Researcher: The site on the bacterial heat shock protein HspQ mixes aromatic and aliphatic side chains with charged groups and exposed backbone. A nanobody has to cover the greasy parts while satisfying the polar ones.

The target sequence is MSTTKALFAVGQLVHHKMFDYRGVVIDVDSEFHGTEDWYSNMASSKPPKDNPWYHVLVDDSELRTYVAQRNLEPDDSGEPIRHPDVRMHFSGQTDDGYTIRRKDN

The starting nanobody is EVQLVESGGGLVQPGRSLTLSCAASGSVTTNYIYGWYRQAPGKQRELVAAIFRNTAVYADSVKGRFTISRDNAKNSIYLQMNSLRPEDTALYYCARGFMAYNGKDYWGQGTQVTVSS

The predicted pose of the binder on its target:
């Protein structure tokens, strides 16, 4: 199991260091939960499996990515994330990021 | 569903150039991640280059020699390969969505590049 703490929370805005895109975190795994085939296709970078991995909704797209912690940094822009699935995960946006939908009923 | 078809491979001499093309049956847009991978005999498939919007990423082994590009109007992704070396010999694949968790990655059938005198 990973001993590294997650640096980013669900609802937090993040920026991908290599591909230069913004997004919002919708889920966090404490370690890699993808398949070996998927990981093998990550090729030469081979990010640590025993560190946190993040599910990210990518701004201005329909894209959902799975990203190792070392490839992300905070996004301080405060700008909204334009993604059709944002409303399924969040109730709104504050200065600190998106508000997780409360458990209801 | 997206189909990806690579072309442009062949036998070339070291030091020469080659352009690979990837034609998509669906729309090629800035909102998908497209990549070129290669696999030499007995080796694992490796990322060569990827493009998302205006940003391209390259494997260290090809940086400065290869250029990925996208033409949305032609529904095509290209890989310009300059200063080819025998070590570049491989089956080259085009792919979409290779970074999506449990997502539907779409792969072409591959096009062979052989660099030999």
């Amino acid at each position: 199991m990973s001993t590294t703490k997650a640096l980013f929370a669900v609802g937090q805005l993040v920026h991908h260091k290599m591909f230069d895109y913004r997004g919002v975190v919708i889920d966090v795994d404490s370690e890699f939960h993808g398949t070996e085939d998927w990981y093998s296709n990550m090729a030469s970078s081979k990010p640590p499996k025993d560190n946190p991995w993040y599910h990210v909704l990518v701004d201005d797209s329909e894209l959902r990515t799975y990203v190792a912690q070392r490839n992300l940094e905070p996004d301080d822009s405060g700008e909204p994330i334009r993604h059709p699935d944002v409303r399924m995960h969040f109730s709104g946006q504050t200065d600190d990021g998106y508000t997780i939908r409360r458990k209801d009923n | 569903e997206v189909q990806l078809v690579e072309s442009g491979g062949g036998l070339v001499q070291p030091g020469r150039s080659l352009t690979l093309s990837c034609a998509a049956s669906g729309s090629v847009t800035t909102n998908y991640i497209y990549g070129w991978y290669r696999q030499a005999p007995g080796k694992q498939r490796e990322l060569v280059a990827a493009i998302f919007r205006n940003t391209a990423v390259y494997a260290d082994s090809v940086k400065g020699r290869f250029t990925i590009s996208r033409d949305n109007a032609k529904n095509s992704i290209y890989l310009q390969m300059n200063s080819l070396r025998p070590e570049d010999t491989a089956l080259y694949y085009c792919a979409r969505g290779f970074m999506a968790y449990n997502g539907k990655d779409y792969w072409g059938q591959g096009t062979q590049v052989t660099v030999s005198s």

Modeller: Every complex here is a computed model, and every binding outcome is a prediction, not a measurement. Numbering is sequential along each chain, with no antibody scheme. Initially, the binder's CDR2 covers the patch around target Phe19, while CDR3 reaches target Trp38 and Tyr66. Each mutant is compared with the best so far, the working design.

Researcher: Does the R53T/Y101W mutant bind more tightly than the start?

Modeller: No, predicted binding is weaker. In CDR2, Thr53 loses the hydrogen bonds from Arg53 to the backbone of target Asp59 and Asp60. In CDR3, Trp101 still lies against target His55 and Tyr66, but trades a bond to target His33 for a backbone bond with target Arg64. Either mutation could be responsible.

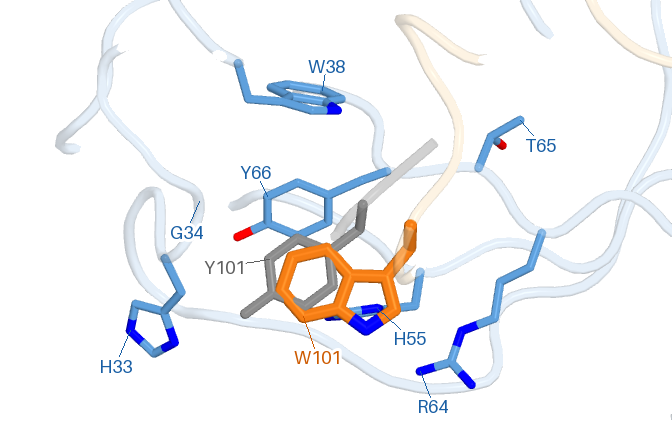
Y101W, old side chain gray and new orange, with target residues including His33, His55 and Tyr66 in blue. Only one of the repeated predictions is pictured each time, with dashes for its possible hydrogen bonds; some don't hold up in repeat predictions, and the text doesn't count them.

Researcher: Quick check on R53N/T55H: gain, loss or wash?

Modeller: A predicted loss. In CDR2, His55 keeps contact with target Phe19 and adds a hydrogen bond to target Asp20, but Asn53 has no lasting partner. The new bond may not repay those the arginine supplied.

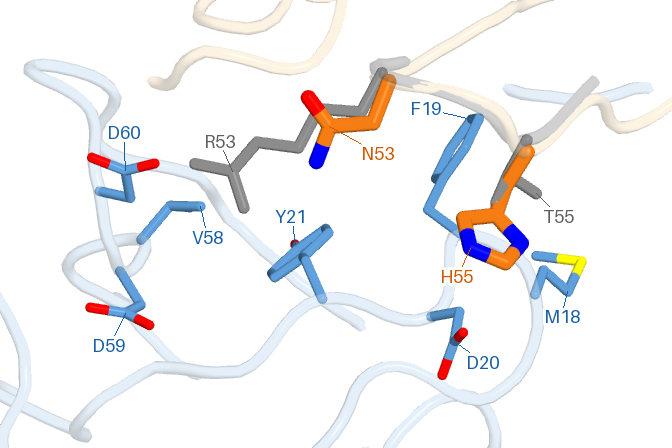
R53N/T55H near target Phe19, Asp20, Asp59 and Asp60.

Researcher: Could A100Y/D105I boost binding?

Modeller: Yes, it is predicted to, and this becomes the working design. Both mutations are in CDR3. Tyr100 keeps alanine's backbone bond to target Trp38, hydrogen-bonds to target His55, and nestles against that residue and target Arg64, Thr65 and Tyr66. Ile105 replaces an unengaged aspartate and rests on target Asn41 and Met42, in a helix. Both plausibly help by burying more surface.

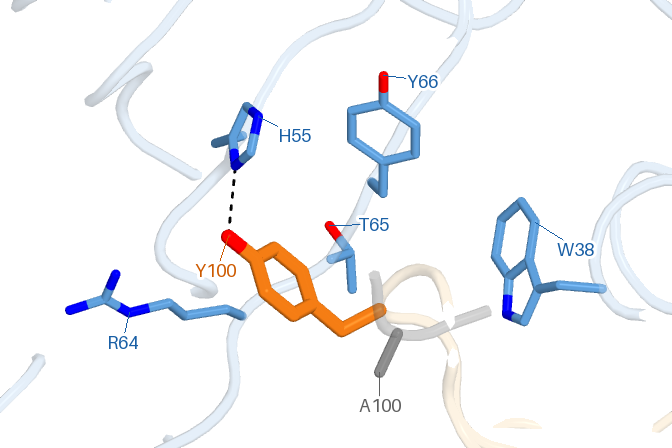
A100Y among target Trp38, His55, Arg64, Thr65 and Tyr66.

Researcher: True or false: R53L/M99P strengthens binding.

Modeller: False; modelled binding is essentially unchanged. Leu53 exchanges the arginine's hydrogen bonds for packing against target Tyr21. Pro99, in CDR3, loses methionine's contact with target Phe19 but preserves the backbone bond with target Tyr66. The new nonpolar contact may offset the losses. The working design stays.

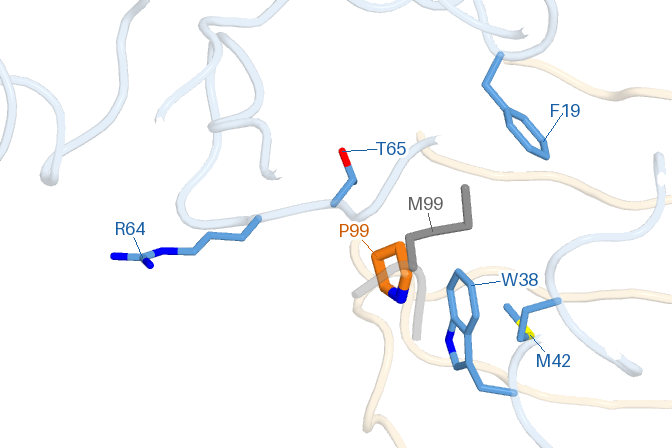
M99P with target Phe19, Trp38 and Thr65.

Researcher: Does N31D/F52L bring about stronger binding?

Modeller: No, the prediction roughly matches the working design, which stands. In CDR1, Asp31 gives up target Leu63 and sits near the like charge of target Glu62. In CDR2, Leu52 loses target Thr65 but still covers target Phe19, Tyr21 and Leu63, suggesting that an aliphatic group can do much of the ring's job.

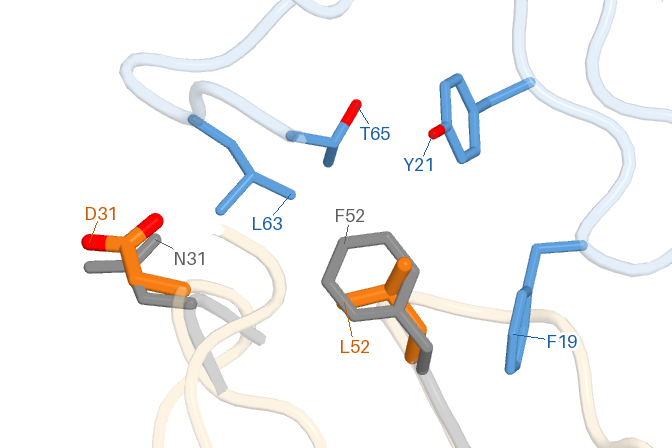
N31D/F52L beside target Phe19, Tyr21, Leu63 and Thr65.

Researcher: Would you keep R53L/Y101K or drop it?

Modeller: Keep it; predicted binding improves, so both mutations carry forward. Leu53 again meets target Tyr21. Lys101 sheds the tyrosine's contacts with target Trp38 and His55, retains target Gly34 and Tyr66, and bonds to the backbone of target His33, which Tyr101 no longer does in the working design. A flexible amine may reach that backbone more easily, though its share is not isolated.

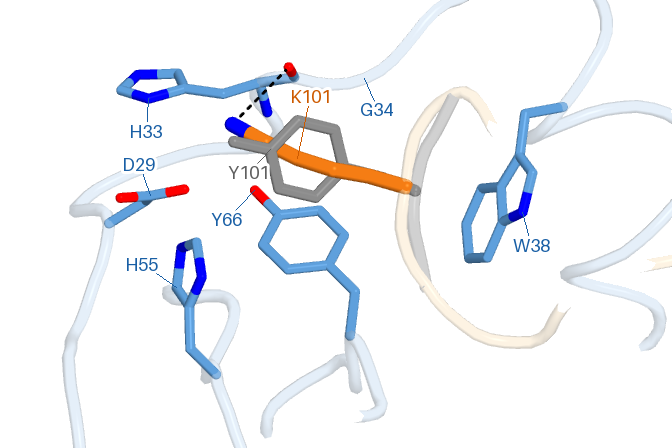
Y101K near target His33, Gly34 and Tyr66.

Researcher: Does Y100S/K101Q bind more tightly than this new working design?

Modeller: No, computed binding is far weaker. Ser100 holds only the backbone bond to target Trp38, and Gln101 loses the bond to target His33. Removing neighbouring anchors together probably explains the size of the drop.

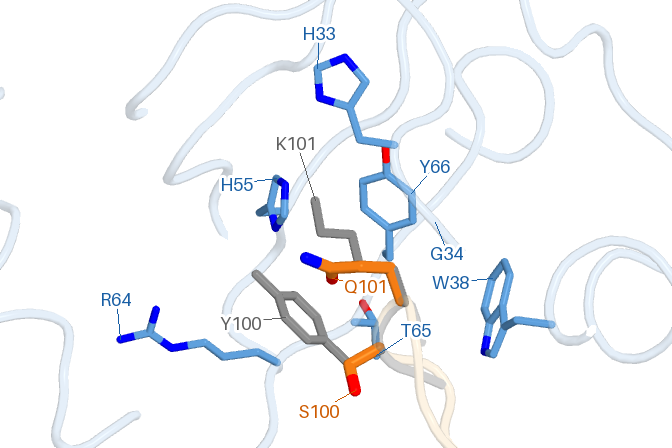
Y100S/K101Q with target His33, Trp38, His55 and Tyr66.

Researcher: Is N31D/Y100A a gain, a loss or a wash?

Modeller: A loss, in the models. Asp31 stays on target Leu63 this time. Ala100 gains a backbone bond with target Arg64, but a methyl group seems unable to replace the ring's packing and its bond to target His55. Binder Lys101 also lets go of target His33.

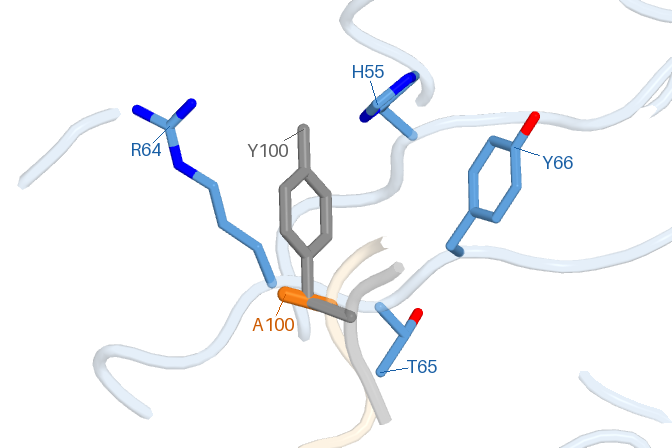
Y100A facing target His55, Arg64, Thr65 and Tyr66.

Researcher: Could I33V/Y100H raise affinity?

Modeller: No, it is expected to lower it. In CDR1, Val33 touches target Met42 where isoleucine touched target Phe19. His100 retains just the backbone bond to target Trp38, so a smaller, more polar ring appears a poor substitute for tyrosine.

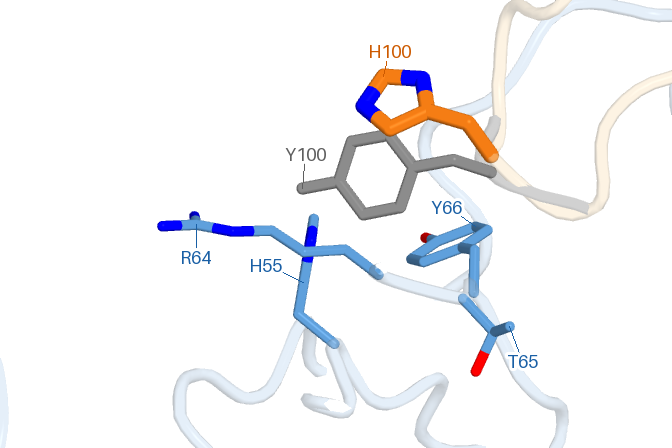
Y100H beside target His55, Arg64, Thr65 and Tyr66.

Researcher: True or false: N31E/G97D improves binding.

Modeller: False; predicted binding gets weaker. Glu31 maintains contact with target Leu63. In CDR3, Gly97 only grazes target Met42, whereas Asp97 presses against it and binder Ile105 loses that contact. The bond from binder Lys101 to target His33 also goes. A carboxylate is costly to strip of water, and probably suits this nonpolar neighbour badly.

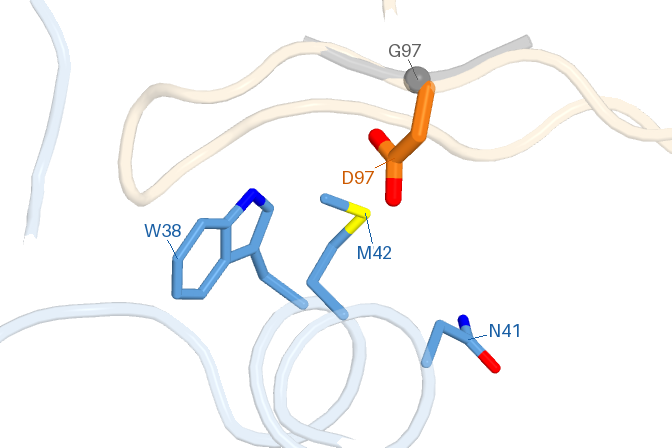
G97D near target Trp38, Asn41 and Met42.

Researcher: Does Y100R/G103N lead to stronger binding?

Modeller: No, modelled binding weakens sharply. Arg100 loses most of the tyrosine's contacts and places its positive charge beside target Arg64, so repulsion likely compounds the lost packing. Asn103, in CDR3, merely brushes target Trp38, as glycine does.

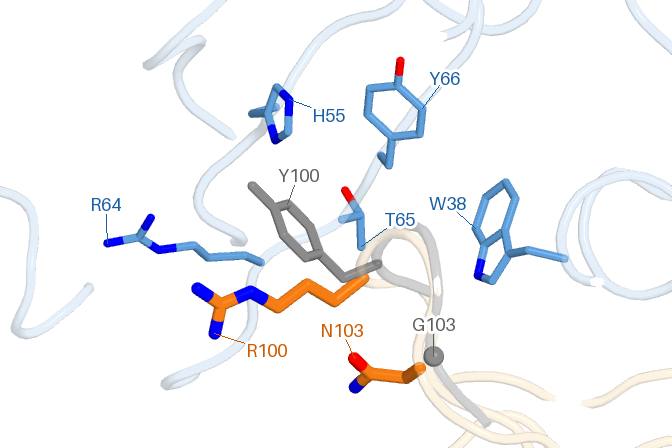
Y100R/G103N with target Trp38, His55 and Arg64.

Researcher: Keep or drop I33M/F98S?

Modeller: Keep it; computed binding improves, and it becomes the working design. Met33 lies against target Met42, replacing isoleucine's contact with target Phe19. In CDR3, Ser98 makes the same backbone bond to target Trp38 as Phe98, whose ring has no steady target contact. The paired methionines may fit well, but the contacts do not settle which mutation helps.

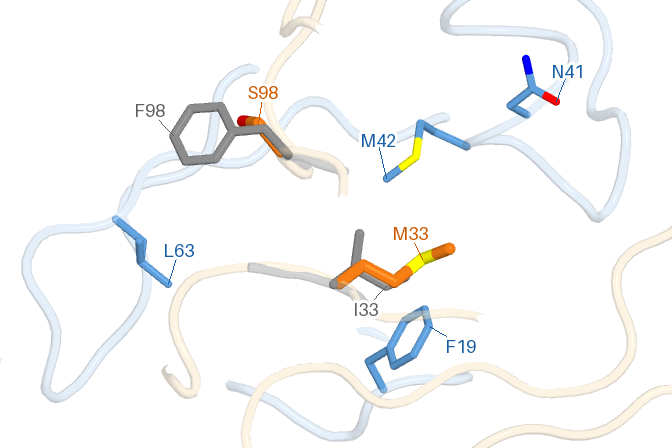
I33M/F98S near target Phe19, Asn41, Met42 and Leu63.

Researcher: Does G97F/K101Q hold the target more tightly?

Modeller: No, it is predicted to bind more weakly. Phe97 reaches target Asn41 and Met42, but binder Ile105 again comes off that methionine. Gln101 loses target His33 and Gly34, keeping only target Tyr66. Crowding at the helix, the missing amine, or both could be the cost.

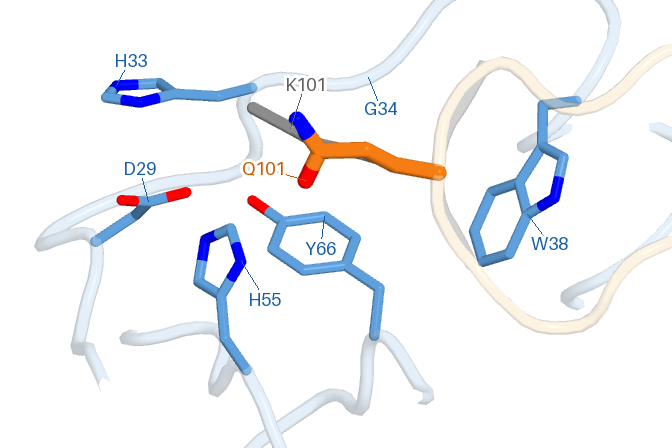
K101Q beside target His33, Gly34 and Tyr66.

Researcher: And G103L/I105Y: gain, loss or wash?

Modeller: A computed loss. Leu103 hardly engages target Trp38 despite its added bulk. Tyr105 keeps target Asn41 and Met42 but lacks the contact isoleucine now makes with target Asp37, and binder framework Trp107 leaves target Asn41. The larger residues may seat the loop less well, even with a new bond from binder Asn102 to target Thr35.

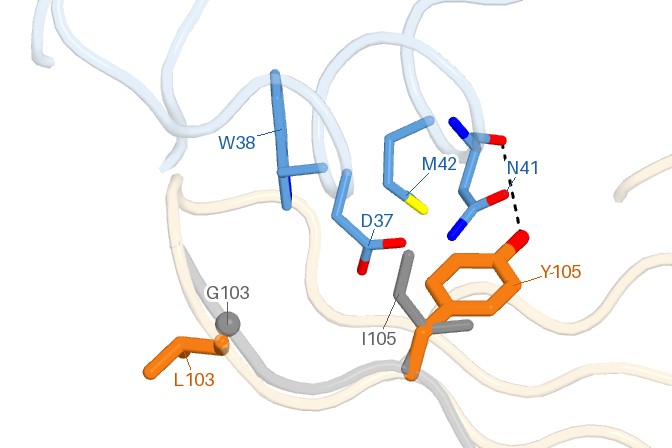
G103L/I105Y along target Asp37, Trp38, Asn41 and Met42.

Researcher: Might M99P/Y100A boost binding?

Modeller: No, the prediction is reduced binding. Pro99 again loses target Phe19. Ala100 touches target Arg64 and bonds to its backbone, but forfeits target His55, Thr65 and Tyr66, while binder Lys101 loses its bond to target His33. Since proline appears in an earlier neutral pair, the missing tyrosine is the likelier cause.

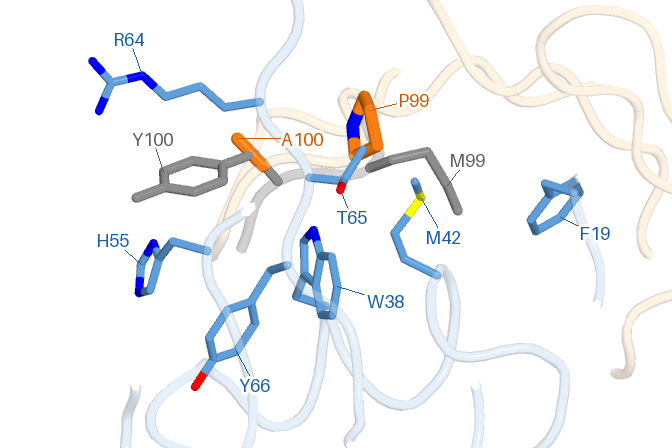
M99P/Y100A with target Phe19, His55, Arg64 and Tyr66.

Researcher: True or false: T55Y/G103K tightens binding.

Modeller: False; modelled binding weakens. Tyr55 gains a hydrogen bond to target Asp20 but loses the one Thr55 now makes to the backbone of target Phe19. Lys103 only skims target Trp38. The bond exchange may be unfavorable, or the loop may need glycine's flexibility; the contacts cannot tell these apart.

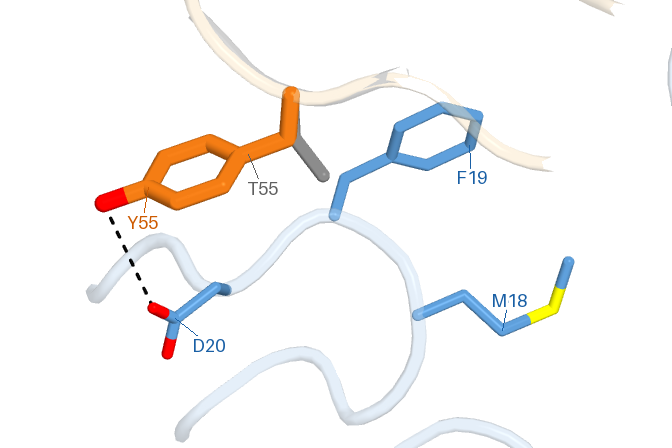
T55Y beside target Met18, Phe19 and Asp20.

Researcher: Which design comes out best overall?

Modeller: The one carrying I33M/R53L/F98S/A100Y/Y101K/D105I, which is predicted to bind far better than the start.

Its sequence is EVQLVESGGGLVQPGRSLTLSCAASGSVTTNYMYGWYRQAPGKQRELVAAIFLNTAVYADSVKGRFTISRDNAKNSIYLQMNSLRPEDTALYYCARGSMYKNGKIYWGQGTQVTVSS

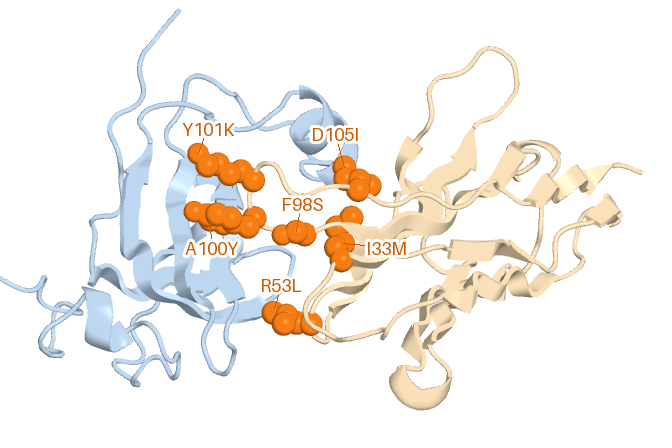
The whole final complex, target pale blue and binder pale orange, with side chains that differ from the start as orange spheres.

Researcher: So what does this target want from a binder?

Modeller: Because mutations come in pairs, single-position preferences are inferences. The predictions most consistently favor binder Tyr100, whose ring lies along target Arg64 to Tyr66 and which hydrogen-bonds to target His55. They also favor a flexible donor, Lys101, for the backbone of target His33, and medium-sized nonpolar residues, Met33 and Ile105, at target Met42. Binder Ser98 and Met99 supply backbone bonds, and position 98 needs no ring. In CDR2, hydrophobic residues at 52 and 53 cover the patch formed by target Phe19 and Tyr21, with compact Thr55 bonding to the backbone alongside.

The predictions disfavor small residues, histidine or a positive charge at binder position 100, glutamine at 101, short polar residues at 53, and rings at 55 or 105. They also favor leaving binder Gly97 and Gly103 alone: side chains at 97 gain contact as Ile105 loses it, and those tried at 103 gain almost none.